Scientist: The target is PTD2_07269, a UPF0102 protein from Alteromonadales, or possibly one domain of it. The site spans its N-terminal helices, nearby loops and a strand near the C-terminus. The binder is a nanobody, and both chains are numbered sequentially, without antibody numbering.

Target: MNWFSTVFQNSRDKGQYYEQLAQKYLISQGLTPVTCNFWCKLGEIDLIMQDKKTWVFIEVKYRKSQRYGGANVAFTTQKQQRLRRAIEHYIQLNQLQNSPLRVDFIAINGQNPYQFNWFKNVL

Starting nanobody: QVQLQESGGGLVQAGGSLRVSCAASGRTSSMDQAAWFRQAPGKEREFLAAMITTSRPRYGDSVRGRFTISRDYAKNSVDLQLDGLRPEDTAVYYCAALVLYEDGDRFYFEFYWGQGTQVTVSS

Computed backbone of the complex, before any changes:
Amino acid sequence: MNWFSTVFQNSRDKGQYYEQLAQKYLISQGLTPVTCNFWCKLGEIDLIMQDKKTWVFIEVKYRKSQRYGGANVAFTTQKQQRLRRAIEHYIQLNQLQNSPLRVDFIAINGQNPYQFNWFKNVL
Amino acid sequence: QVQLQESGGGLVQAGGSLRVSCAASGRTSSMDQAAWFRQAPGKEREFLAAMITTSRPRYGDSVRGRFTISRDYAKNSVDLQLDGLRPEDTAVYYCAALVLYEDGDRFYFEFYWGQGTQVTVSS
């Protein structure tokens, strides 16, 4: 029985389930967690992690199937612009102007088992 | 393989407190995504609390304000503090954990359960 899904059953929390799966995957790949789901009026950052000294801002997308490219094609230009604004705000609030930064995209496809496709430096 | 072991259950008078702990052995690296459930005789297993990495813990409605989940990094355990206990809190308390396994480019999430620890609250 998947007990973890019961933690995210209300409608406000459903998107966080896959963000948590992605975070656990990225930790297994060597990243360090900082914060999940940073929100501001300009936009939203799904995950904030670190790769050694580098701050990594991560967009997460999930598709149940690979039809029409699945989650791999979900990171549109409009979404990229909103993410960039949210990141600029986060940088200003946390005084990260002189820190190494990058933006990654991670696509989750299928149903357990999942396929993760991690695209580094996408902006 | 991952094995979860609960401890700290027992008999307590109404109004009293107990602390139950859940430790993992085996190939898990972290208890950052773990939960507590309980099951009273003749009832369905009930969600109590969950740890979510870099997020606030979540609580079931029936225990909000009385139970507190916390992480003990030194012992690599997830604890549940049970305060203001009532006879209706009598149940077997179960720990649950999320574990990631890699198989090529596919990732399996397994949802483990502990063996349970009995908590009995007398009037």

How much of this is measured?

Colleague: None of it. The structures and binding effects are all computed, however believable they look.

Scientist: What does Arg56Ile do in the binder's CDR2, where the arginine has no lasting contact with the target?

Colleague: The mutant scores far below the starting design and has no reliable binding position. With no arginine contact to lose, the contacts offer no explanation.

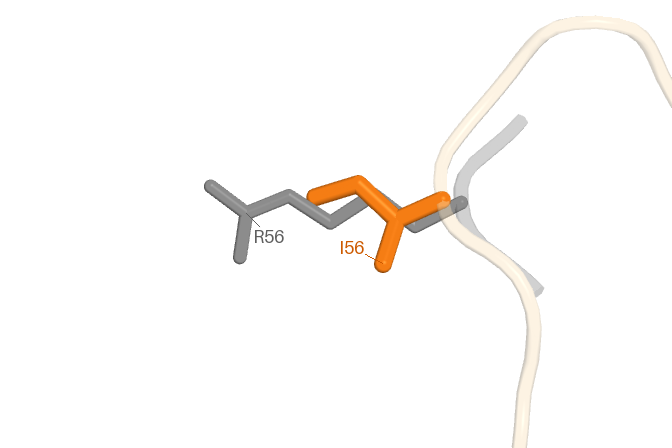
Arg56Ile overlaid on the earlier pose, with the old side chain gray and the new one orange; target residues, blue in these close-ups, are too distant to appear. Throughout, dashed lines are the polar contacts of just the one model drawn; the discussion ignores those that don't recur across predictions.

Scientist: And Gln33Ile in CDR1? The glutamine lies against the target's Phe4 and Lys24, and hydrogen-bonds to Gln20 and Lys24.

Colleague: The modelled interaction gets much weaker, and the placement becomes uncertain. Isoleucine's side chain cannot make those hydrogen bonds, which this version of the interface may depend on.

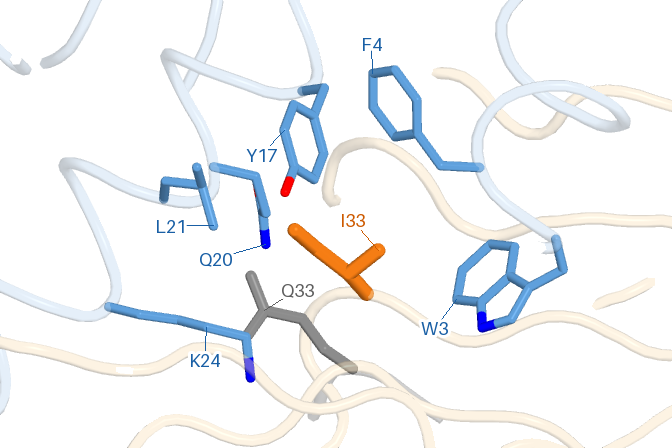
Gln33Ile with the target's Phe4, Gln20 and Lys24.

Scientist: Phe111 in CDR3 rests against the target's Asn2, Trp3 and Phe4. What about Phe111Trp?

Colleague: It scores far below the start, with no dependable arrangement of the two chains. The larger ring system may be hard to fit there.

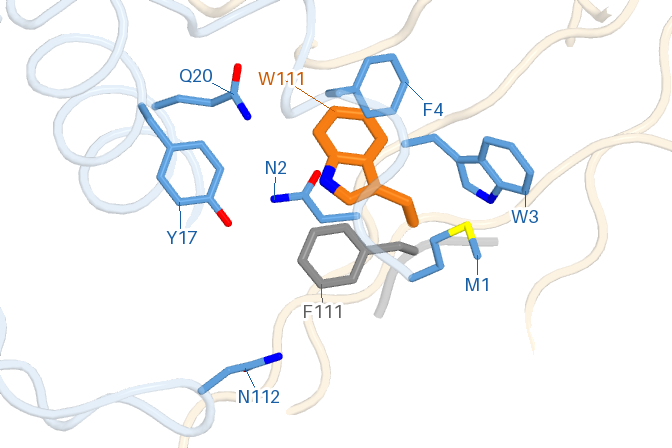
Phe111Trp with the target's Asn2, Trp3 and Phe4.

Scientist: What happens if Phe111Ser replaces that same ring?

Colleague: The modelled interaction gets stronger, making this the running best. Serine hydrogen-bonds to the backbone of the target's Trp3. The binder's Gln33 also reaches Trp3 and its Ile52 reaches Phe4, although Gln33 loses its bond to the Gln20 backbone. A small polar side chain may let the target's N-terminus settle differently.

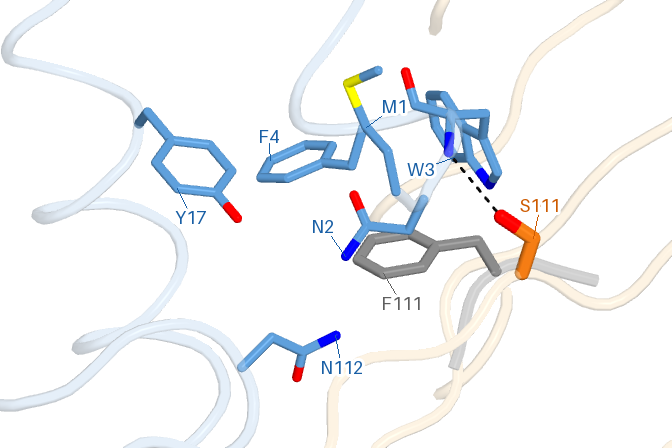
Phe111Ser with the target's Asn2, Trp3 and Phe4.

Scientist: The binder's Ala96, at the base of CDR3, touches the target's Trp3. How does Ala96Met fare?

Colleague: Far below the running best, and without a trustworthy placement. Methionine probably takes up space that the tryptophan needs.

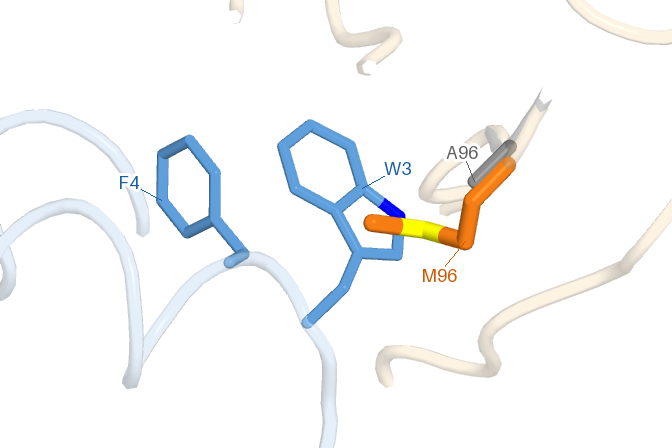
Ala96Met overlaid on the earlier pose, with the target's Trp3 and Phe4.

Scientist: What about Gln33Ile + Phe109Met + Ser111Phe? Gln33 now touches the target's Trp3 and Phe4 and hydrogen-bonds to Gln20 and Lys24. Phe109 in CDR3 contacts Leu21, Lys24, Tyr114 and Phe116, with backbone bonds to Asn2 and Asn112. Ser111 has its bond to Trp3.

Colleague: This mutant scores above the running best and takes its place. The binder shifts on the target. Ile33 meets Trp3, Phe4 and Tyr17, and the restored Phe111 meets Trp3 and Phe4. Met109 lies against Phe4, Gln111, Asn112 and Tyr114, keeping the backbone bond to Asn112. The binder's Asp32 gains a salt bridge to Lys24.

Nonpolar side chains now gather around the target's aromatic N-terminus, which may explain why Ile33 is acceptable here despite its earlier result. No single substitution can take the credit.

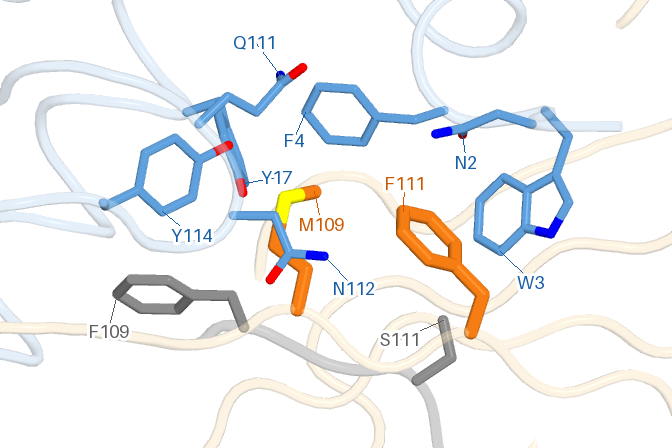
Phe109Met + Ser111Phe with the target's Trp3, Phe4, Asn112 and Tyr114.

Scientist: And Ile52Leu + Phe107Val + Phe111Trp? Ile52 in CDR2 touches the target's Val7 and Phe8. Phe107 in CDR3 covers Leu21, Lys24, Tyr25, Tyr114 and Phe116, and pairs backbone to backbone with Tyr114. Phe111 contacts Trp3 and Phe4.

Colleague: The modelled interaction gets far weaker. Leu52 keeps only Phe8, and Trp111 only Trp3. Val107 retains the backbone pairing, Tyr25 and Phe116, but covers less surface. Poorer nonpolar fit at all three places is a likely cause, though their shares cannot be separated.

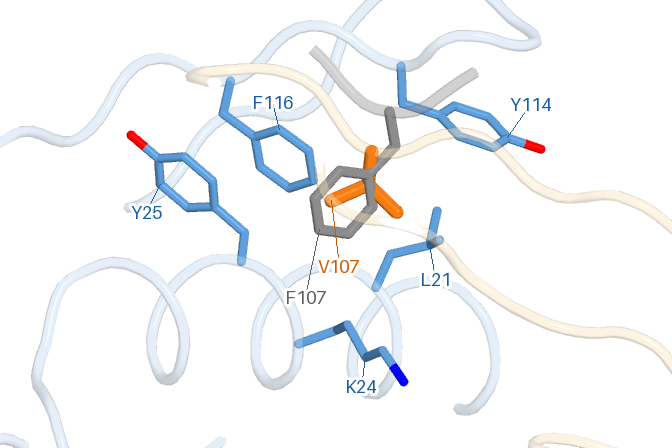
Phe107Val with the target's Leu21, Lys24, Tyr25, Tyr114 and Phe116.

Scientist: What does Arg56Ile do on the present running best, where the arginine just grazes the target's Gln16?

Colleague: Here the modelled interaction gets stronger, and the substitution is carried forward. Ile56 settles against Gln16, while the binder's Ile52 reaches Asp13 and its Thr54 gains a backbone hydrogen bond to Gln20. The shifted pose seems to bring the helix within reach of a compact side chain, so the same substitution can have opposite effects in different backgrounds.

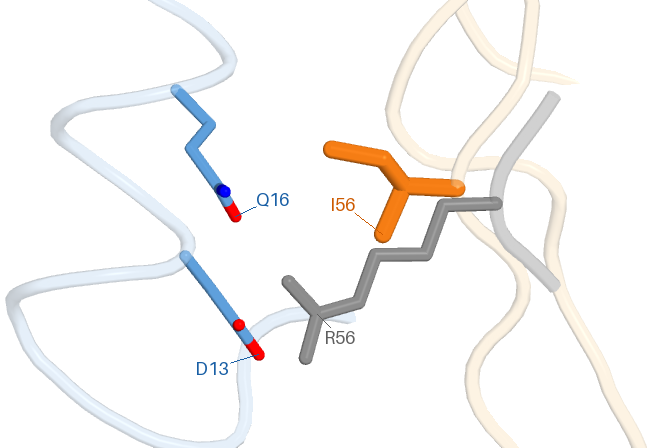
Arg56Ile with the target's Asp13 and Gln16.

Scientist: Phe107 currently lies across the target's Lys24, Tyr25, Tyr114 and Phe116, with its backbone paired to Tyr114. What about Phe107Gly?

Colleague: That scores below the running best. Glycine only brushes Tyr114 and Phe116, the pairing disappears, and the binder's Glu102 loses its salt bridge to Lys24. The ring probably both covers this aromatic patch and steadies the loop, whereas glycine adds flexibility.

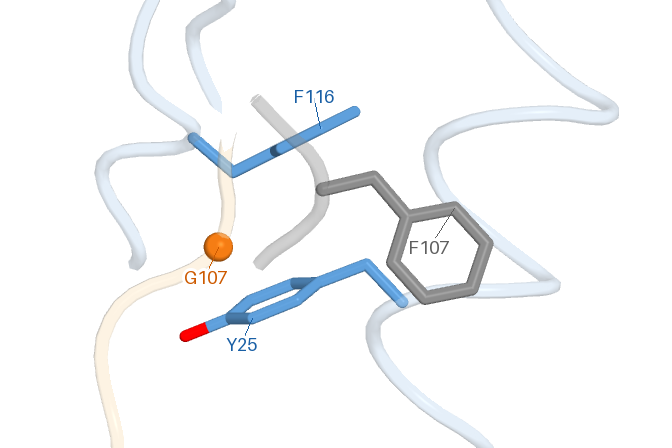
Phe107Gly, with the old binder overlaid on the new pose, beside the target's Tyr25 and Phe116.

Scientist: How about Tyr59Met + Leu98Ile + Phe111Ile? Tyr59 in CDR2 has a backbone hydrogen bond to the target's Gln9. Leu98 in CDR3 touches Phe4 and Tyr17, and Phe111 touches Asn2, Trp3 and Phe4.

Colleague: The modelled interaction weakens sharply. Met59 has no persistent contact, Ile98 trades Tyr17 for Trp3, and Ile111 keeps only Trp3. The binder's Ala96 also loses Trp3. Shape may matter as much as hydrophobicity around these rings, but no one substitution can be blamed.

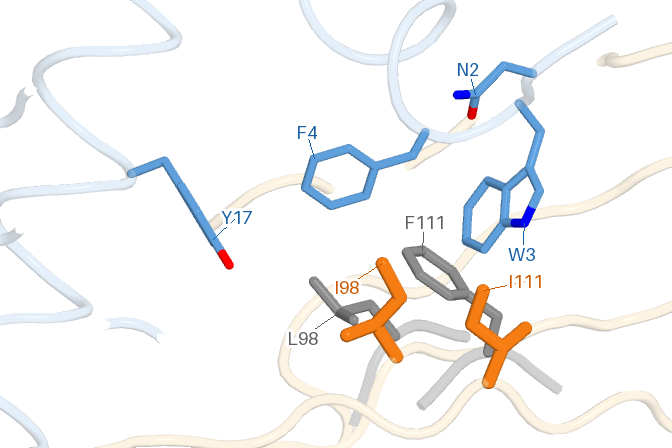
Leu98Ile + Phe111Ile with the target's Asn2, Trp3, Phe4 and Tyr17.

Scientist: Ile56 rests on the target's Gln16. What does Ile56Val change?

Colleague: The mutant scores about level with the running best, so isoleucine stays. Valine makes only faint contact with Gln16, suggesting that close packing there is not the whole reason isoleucine helped.

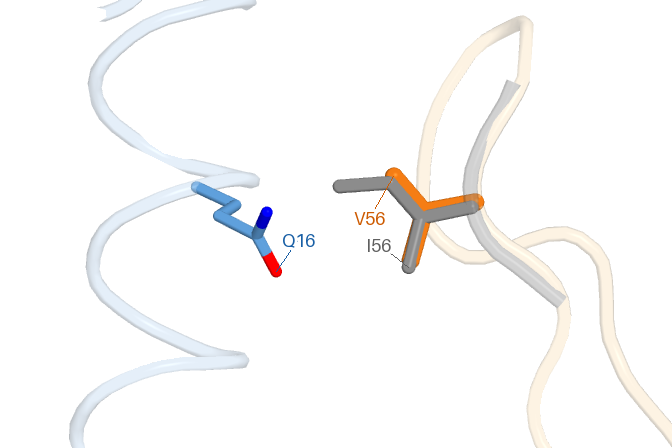
Ile56Val with the target's Gln16.

Scientist: And Thr53Gln, where the CDR2 threonine sits against the target's Gln16 and Gln20?

Colleague: The modelled interaction gets weaker. Glutamine keeps Gln20 but loses Gln16, and the binder's Ile52 loses Asp13. The shorter, branched threonine seems to fit this helix face better.

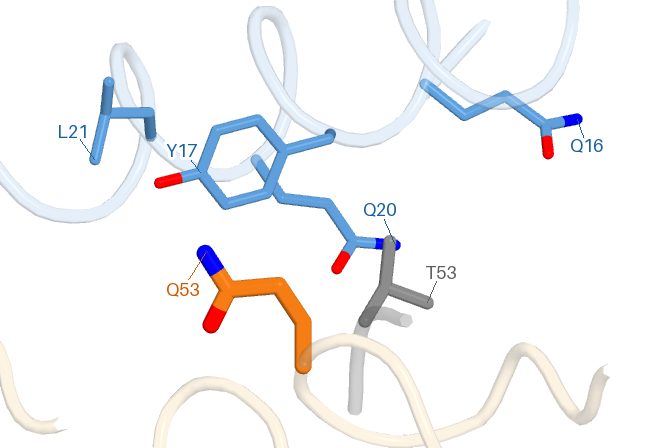
Thr53Gln with the target's Gln16, Tyr17 and Gln20.

Scientist: Ile52 touches the target's Val7, Phe8 and Asp13. What happens with Ile52Asp?

Colleague: It falls far below the running best. Aspartate leaves those partners and only skims Tyr17 and Gln20, while the binder's Thr53 loses Gln20 and its Ile56 loses Gln16. A negative charge is probably unwelcome beside two nonpolar side chains and another aspartate.

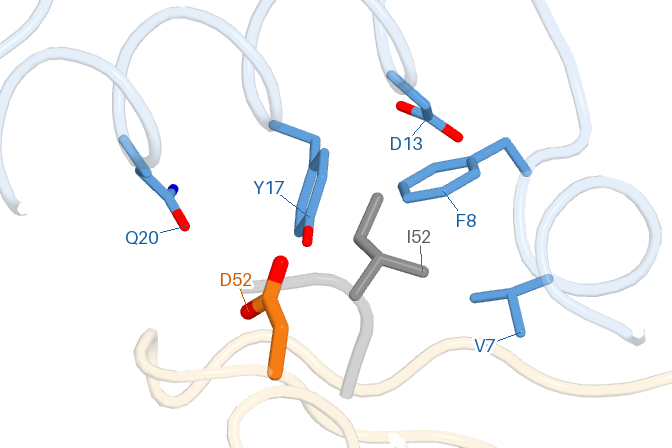
Ile52Asp with the target's Val7, Phe8 and Asp13.

Scientist: What about Ala96Ser + Ala97Phe + Tyr108Asn, all in CDR3? Ala96 contacts the target's Trp3, Ala97 is marginally in touch with it, and Tyr108 lies on Pro113.

Colleague: The modelled interaction becomes much weaker. Ser96 keeps Trp3 and adds a hydrogen bond to it, but Phe97 finds no steady partner and Asn108 hardly reaches Asn112 and Pro113. In CDR1, Met31 gains contacts, while Asp32 loses its salt bridge and Ile33 loses Phe4 and Val7. That wider rearrangement may outweigh the new bond, though which substitution causes it is unclear.

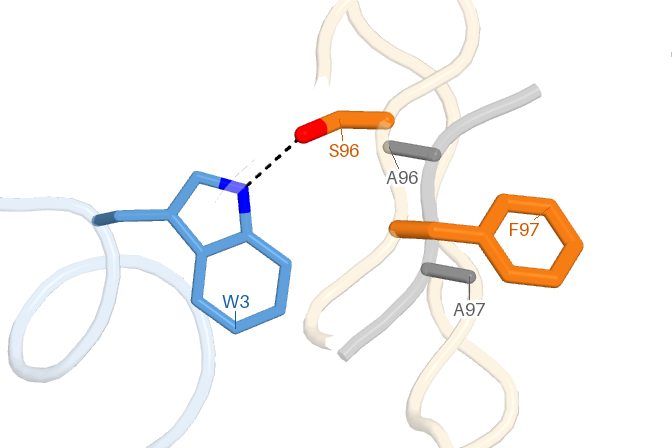
Ala96Ser + Ala97Phe with the target's Trp3.

Scientist: Leu98 meets the target's Phe4 and Tyr17. How does Leu98Phe compare?

Colleague: It scores far below the running best. The ring keeps both partners and adds Trp3, yet the binder's Thr54 loses its backbone bond to Gln20, Ile56 loses Gln16, and Leu100 loses Tyr114. Extra bulk at the center probably pushes the edges of the interface out of place.

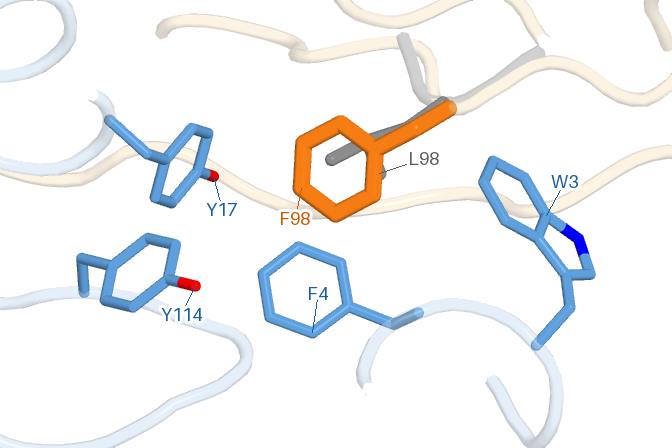
Leu98Phe with the target's Trp3, Phe4 and Tyr17.

Scientist: And Ser30Tyr in CDR1, where the serine only just reaches the target's Lys24?

Colleague: The modelled interaction is essentially unchanged, and serine stays. Tyrosine's contact with Lys24 is equally slight, so this position appears peripheral.

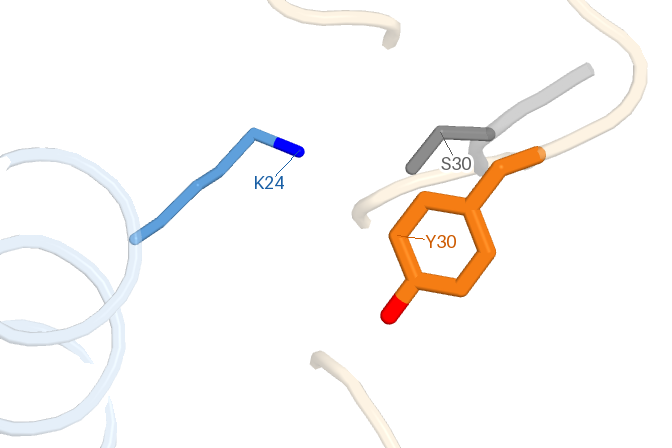
Ser30Tyr with the target's Lys24.

Scientist: Which design is best overall?

Colleague: The one carrying Gln33Ile + Arg56Ile + Phe109Met, with position 111 back at phenylalanine. It scores far above the start, and its interface is predicted with confidence.

Final nanobody: QVQLQESGGGLVQAGGSLRVSCAASGRTSSMDIAAWFRQAPGKEREFLAAMITTSIPRYGDSVRGRFTISRDYAKNSVDLQLDGLRPEDTAVYYCAALVLYEDGDRFYMEFYWGQGTQVTVSS

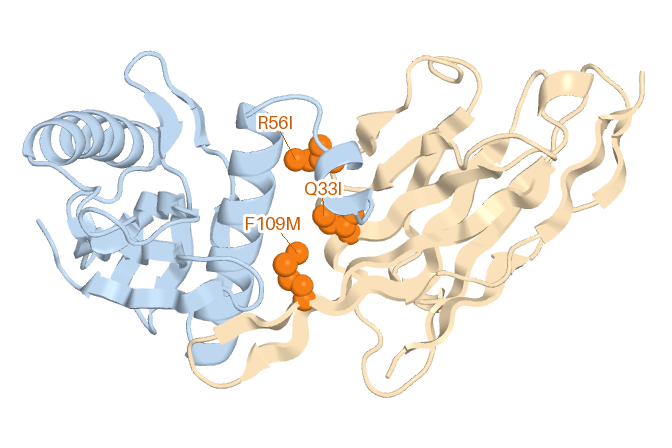
The whole final complex, with the target pale blue, the binder pale orange and the side chains that differ from the start as orange spheres.

Scientist: So what does this target want from a binder?

Colleague: The predictions favor a closely fitted nonpolar surface around the target's Trp3, Phe4, Val7 and Tyr17. The binder supplies it with Ile33, a small Ala96, Leu98, Met109 and Phe111, backed by the framework's Phe37, Phe47 and Trp113. Serine at 111 also suits the earlier pose.

In CDR2, they favor nonpolar Ile52 against the target's Val7 and Phe8, compact Thr53 against Gln16 and Gln20, and isoleucine or valine at 56 once the pose has shifted. In CDR3, they favor an aromatic Phe107 over the target's Tyr25, Tyr114 and Phe116, with its backbone paired to that strand. Salt bridges complete the modelled interface, from the binder's Asp32 and Glu102 to Lys24, and from its Arg58 to Asp13.

They disfavor extra bulk at binder positions 96, 98 and 111, a negative charge at 52, a longer side chain at 53 and glycine at 107. They also warn against judging a substitution apart from its background, since isoleucine at 33 or 56 scores well only alongside other changes.